# Fitting a nanobody to the helical face of a thioredoxin family protein

How does a binder hold a surface that is part grease and part polar? That was the problem posed by this thioredoxin family protein from Actinomycetes. Its helices presented hydrocarbon side chains among a tyrosine, a histidine and a glutamate, beside loops with exposed backbone. Covering hydrocarbon generally pays, but a buried polar group needs a partner to replace its water.

The structures and binding outcomes here all came from computation, not from measurement.

The target: MTATVQFDVFTSAFCGACTRTRAVLARAAEYIPGSTVVEHPIETEPDLAESLGIASTPTVIVRDSTGAEALRLTGVPNVHHVLAAGVRVLEQAPPHVPSP

The starting nanobody: QVQLVQSGGGLVQAGGSLRLSCAASVRLDSIVLMGWYRQAPGKQRELVADIYGPDFIYYADSGKGRFTISRDNAKNTVYLQMNRLKPEDTAVYYCHAFYRGRGYSGAWGQGTQVTVSS

Numbering runs sequentially along each chain, not by an antibody scheme. A script chose the mutations, and each variant was compared with the parent, the best design up to that point.

## 1. F56L

The F56L variant looked like neither a better nor a worse predicted binder than the parent. In CDR2, the phenylalanine had lain against the target's Y31, V79, H80 and L83, while the smaller leucine kept only Y31. A new hydrogen bond from binder H96 to target E91 may have offset the loss. The parent stayed.

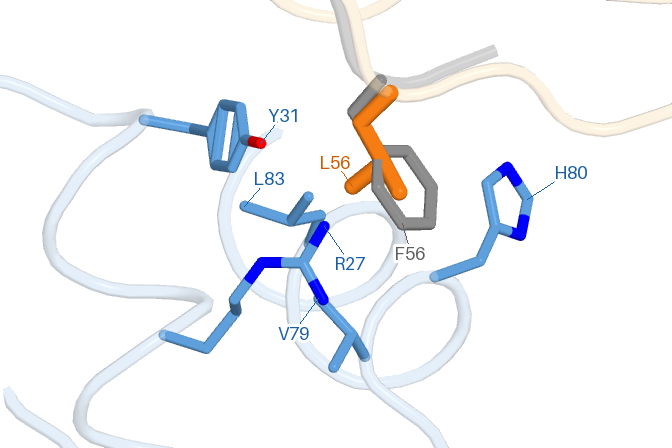
F56L near R27, Y31, V79, H80 and L83, with the old side chain gray, the new one orange and target residues blue. Throughout, dashed lines are the polar contacts of just the one model drawn; a bond that most other predictions lack is treated as absent in the text.

## 2. L33I

With L33I on the binder, predicted binding went far down. This CDR1 leucine had rested on target V87, and its isomer gave no reliable complex. Isoleucine branches next to the backbone, so shape was a likelier problem than hydrophobicity.

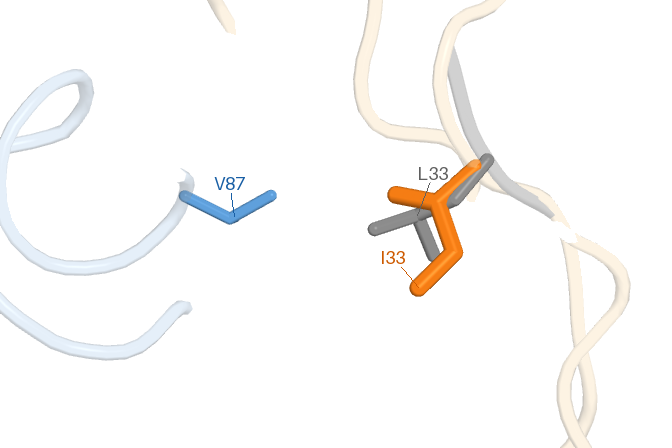
L33I laid onto the parent's pose, beside target V87.

## 3. R100Y

The computed outcome of R100Y was a complex about as stable as before. The CDR3 arginine had leaned on target P33, whereas tyrosine only grazed T2. Binder R102 lost its backbone hydrogen bond to T2, and binder H96 gained one to E91. The exchanges seemed to cancel, and the mutation was not kept.

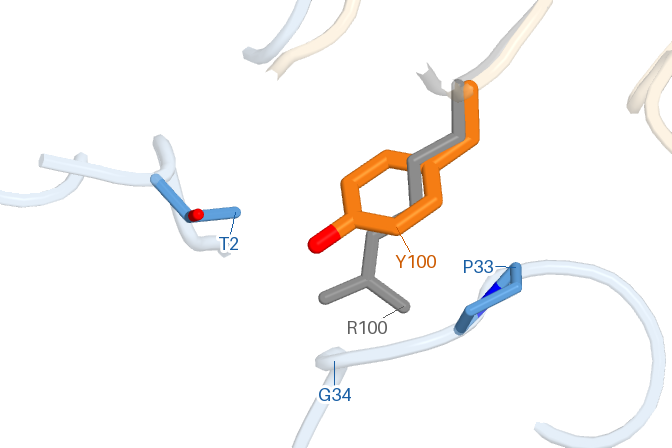
R100Y with target T2, P33 and G34.

## 4. F98H

For F98H, predicted affinity was severely compromised. The CDR3 phenylalanine had covered the target's V87, L90 and E91, and with histidine the binder could not be placed with confidence. A smaller, polar ring was probably a poor cover for so much hydrocarbon.

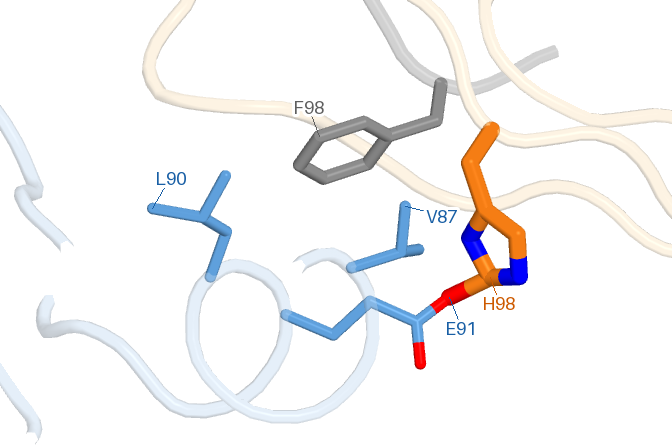
F98H with target V87, L90 and E91.

## 5. D50Y, Y52D and F56M

What D50Y, Y52D and F56M together did to modelled binding was weaken it drastically. In the parent's CDR2, D50 had hydrogen-bonded to target H80, and both aromatic rings had pressed on Y31, H80 and L83. No trustworthy pose remained. Putting a carboxylate against leucine could have been costly, but no single mutation could be blamed.

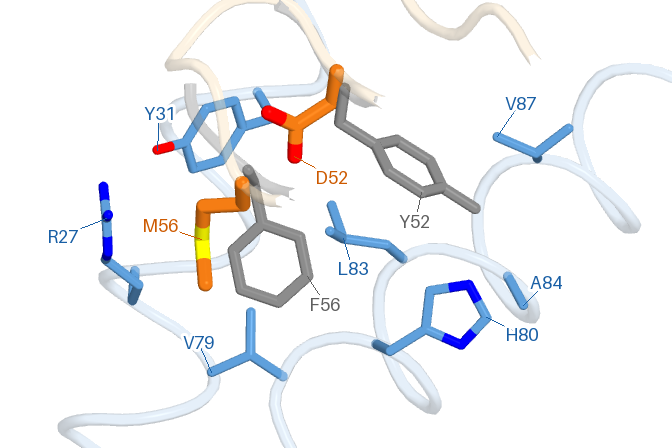
Y52D and F56M laid onto the parent's pose, near target Y31, V79, H80 and L83.

## 6. R102S, Y104H and G106F

Should the binder carry R102S, Y104H and G106F, the prediction said, its affinity would fall steeply. In CDR3, R102 had made a backbone hydrogen bond to target T2, Y104 had bonded to the P33 backbone and touched L90, and G106 had skimmed E91. The variant found no dependable binding position. Lost tyrosine contacts or crowding at the former glycine were both plausible causes.

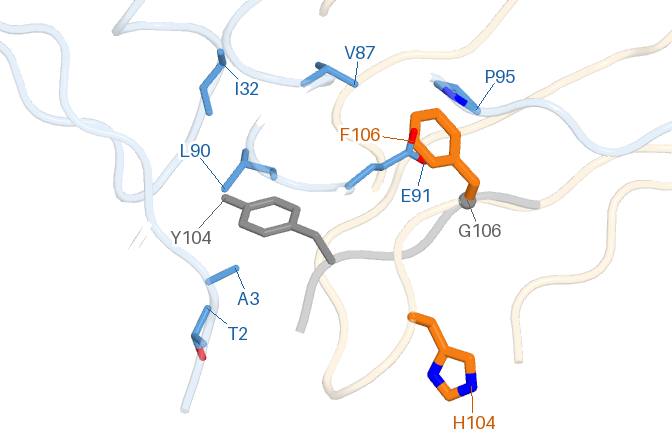
Y104H and G106F laid onto the parent's pose, near target T2, I32, L90 and E91.

## 7. Y52L

The Y52L variant looked like a far worse predicted binder than the parent. The CDR2 tyrosine had spanned the target's Y31, H80 and L83, and leucine left the pose uncertain. Being hydrophobic was apparently not enough without the ring's reach and flat face.

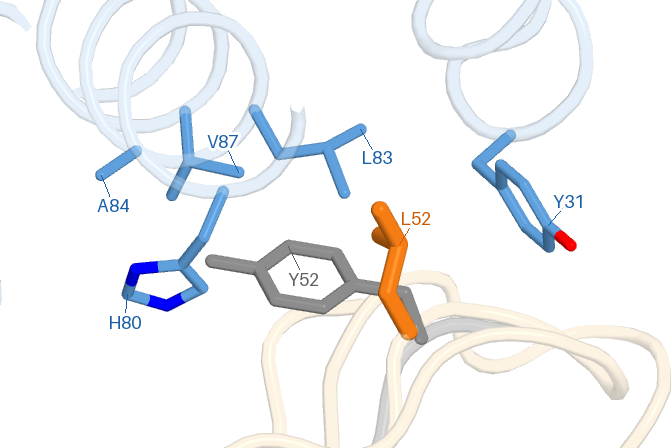
Y52L laid onto the parent's pose, near target Y31, H80, L83 and V87.

## 8. S30T, V32I and R102D

With S30T, V32I and R102D on the binder, predicted binding went up, and this variant became the parent. In CDR1, position 30 made no lasting contact before or after. At 32, valine had only brushed target Y31 and P33, while the longer isoleucine settled against P33. In CDR3, D102 gave up the backbone hydrogen bond to T2. Better coverage of the proline was an appealing explanation, but the mutations were never separated.

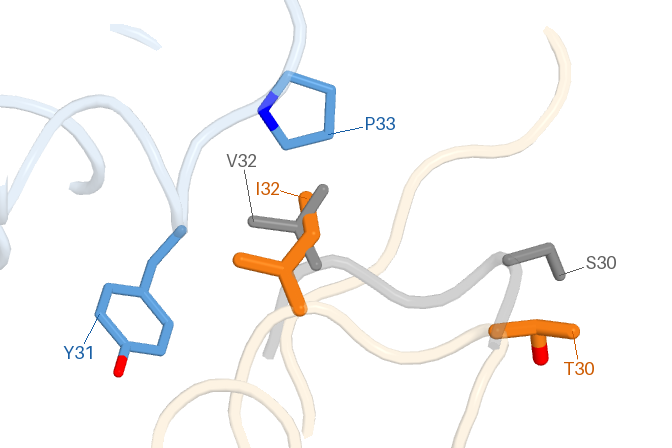
V32I and S30T with target Y31 and P33.

## 9. Y104Q

The computed outcome of Y104Q was a less stable complex. The CDR3 tyrosine had lain against target A3 and L90 while hydrogen-bonding to the P33 backbone. Glutamine lost that bond and only grazed T2, A3 and L90, and a new bond from binder Y52 to H80 did not compensate. A flexible amide seemed a poor substitute for a hydroxyl held on a rigid ring.

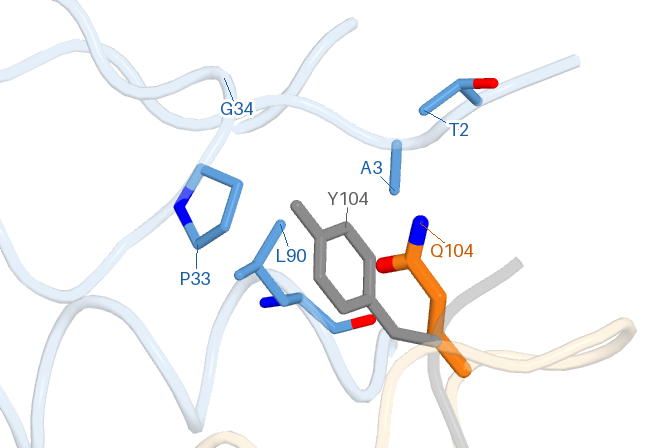
Y104Q with target T2, A3, P33, G34 and L90.

## 10. L33W

For L33W, predicted affinity was badly compromised. Where leucine had met target V87, tryptophan left no credible arrangement of the partners. The indole was probably too bulky for this CDR1 position.

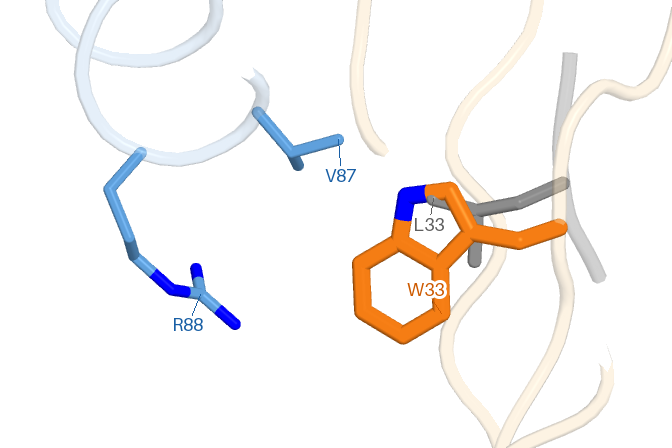
L33W with target V87 and R88.

## 11. L33M

What L33M did to modelled binding was strengthen it, giving a new parent. Curiously, methionine touched target V87 more lightly than leucine had. Binder Y52 shifted its packing from H80 to V87, and binder D50 closed against H80. An unbranched, flexible chain may have let its neighbours settle in a way that leucine, isoleucine and tryptophan did not.

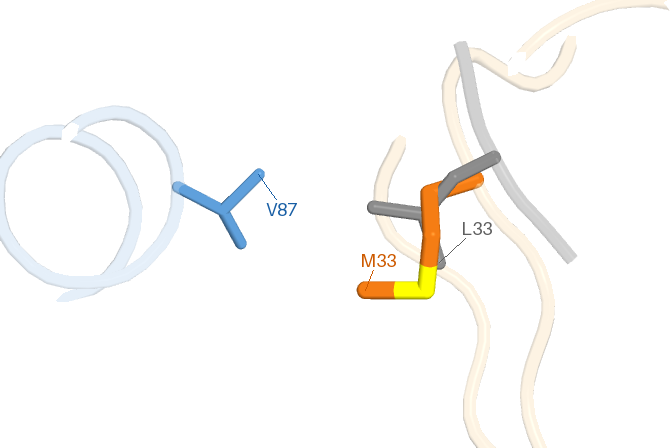
L33M beside target V87.

## 12. F56L

Should this parent carry F56L, the prediction said, its affinity would rise, so the mutation was carried forward. Leucine gave up the phenylalanine's contacts with target H80 and L83 but held both Y31 and V79. Binder Y52 regained H80, R100 hydrogen-bonded to the P33 backbone, and Y104 reached the target's I32. The same mutation had been neutral in the starting design, so its value appeared to depend on the changes made since.

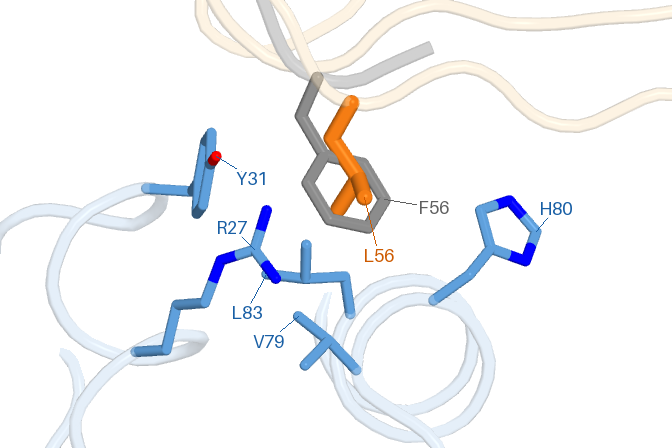
F56L with target R27, Y31, V79, H80 and L83.

## 13. Y52L

On the new parent, the Y52L variant again looked like a far worse predicted binder. Leucine still met target Y31, H80 and L83 but missed V87. Although binder M33 gained L83, binder I32 came away from P33, and both D55's hydrogen bond and L56's contact with Y31 vanished. The tyrosine seemed to position its neighbours as well as make its own contacts.

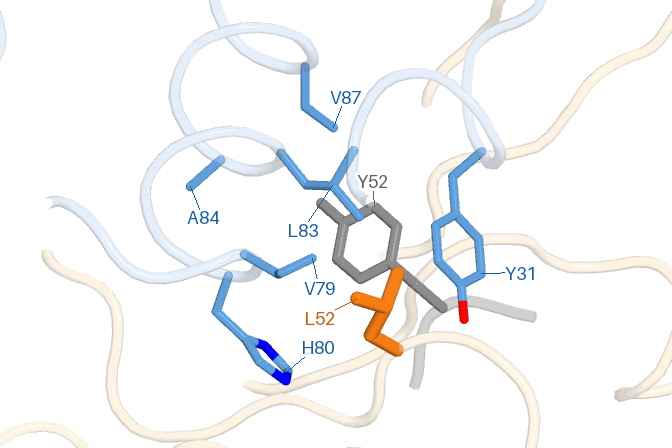
Y52L with target Y31, V79, H80, L83, A84 and V87.

## 14. Y58W

With Y58W on the binder, predicted binding stayed flat. Either aromatic side chain lay against target H80, so the larger ring apparently found nothing more to cover from this CDR2 position. Tyrosine was retained.

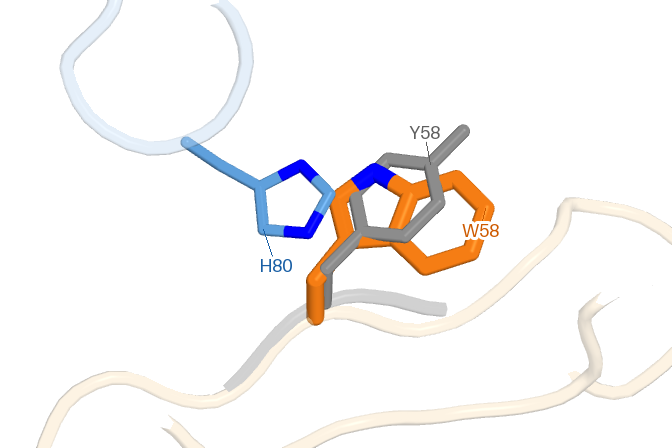
Y58W beside target H80.

## 15. Y104L

The computed outcome of Y104L was a greatly destabilized complex. Leucine kept target L90 but lost A3, I32 and the hydrogen bond to the P33 backbone. Taken with the glutamine result, this suggested that the position needed both tyrosine's ring and its hydroxyl.

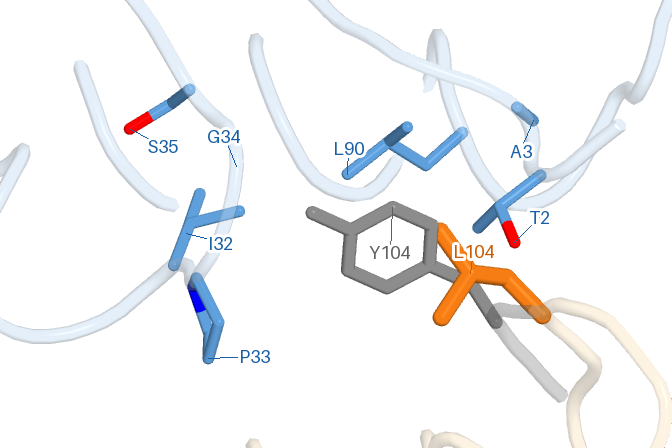
Y104L with target T2, A3, I32, P33 and L90.

## 16. G103K

For G103K, predicted affinity was essentially unaltered. The CDR3 glycine had just skimmed target T2, and lysine made no persistent contact, presumably staying in solvent. The parent stood.

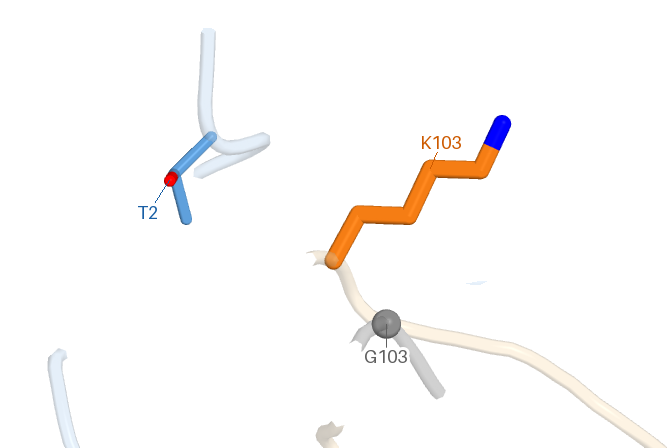
G103K near target T2.

## 17. F98M, D102L and G106Y

What F98M, D102L and G106Y together did to modelled binding was weaken it sharply. Within CDR3, M98 still met target V87, L90 and E91, position 102 still only grazed T2, and Y106 pressed on E91 where glycine had hardly reached. Binder D50 stopped packing against H80. These contacts did not explain so large a drop, and no one mutation could be singled out.

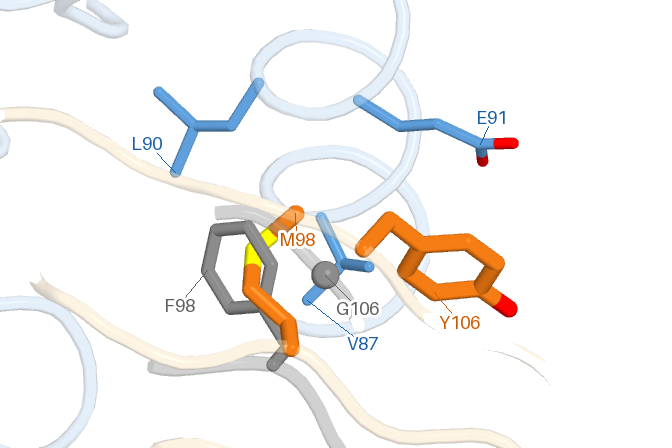
F98M and G106Y with target V87, L90 and E91.

## What this target wants from a binder

The best design was variant 12, which carried S30T, V32I, R102D, L33M and F56L. It had a confidently modelled interface and was predicted to bind far better than the start.

Its sequence: QVQLVQSGGGLVQAGGSLRLSCAASVRLDTIIMMGWYRQAPGKQRELVADIYGPDLIYYADSGKGRFTISRDNAKNTVYLQMNRLKPEDTAVYYCHAFYRGDGYSGAWGQGTQVTVSS

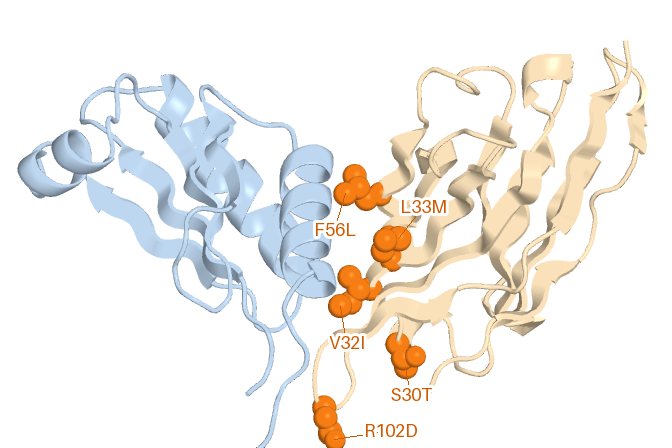
The final complex, with the target pale blue, the binder pale orange and side chains that differ from the start as orange spheres.

The predictions favored aromatic anchors on the binder. Y52 spanned the target's Y31, H80, L83 and V87, and F98 covered V87, L90 and E91. Y104 joined ring contacts on A3, I32 and L90 with a hydrogen bond to the P33 backbone.

Around these, they favored modest aliphatic side chains on the binder: flexible methionine at 33 and, in that setting, leucine at 56. Isoleucine at 32 covered target P33, though it was adopted only as part of a group. Hydrogen bonds ran from binder D50 to H80, D55 to Y31, H96 to E91 and R100 to the P33 backbone, but their individual worth was not established. Tryptophan at 58, tyrosine at 100 and lysine at 103 were tolerated without predicted gain.

The predictions argued against early branching or great bulk at 33, and above all against trading the anchor rings for smaller aliphatic or polar side chains.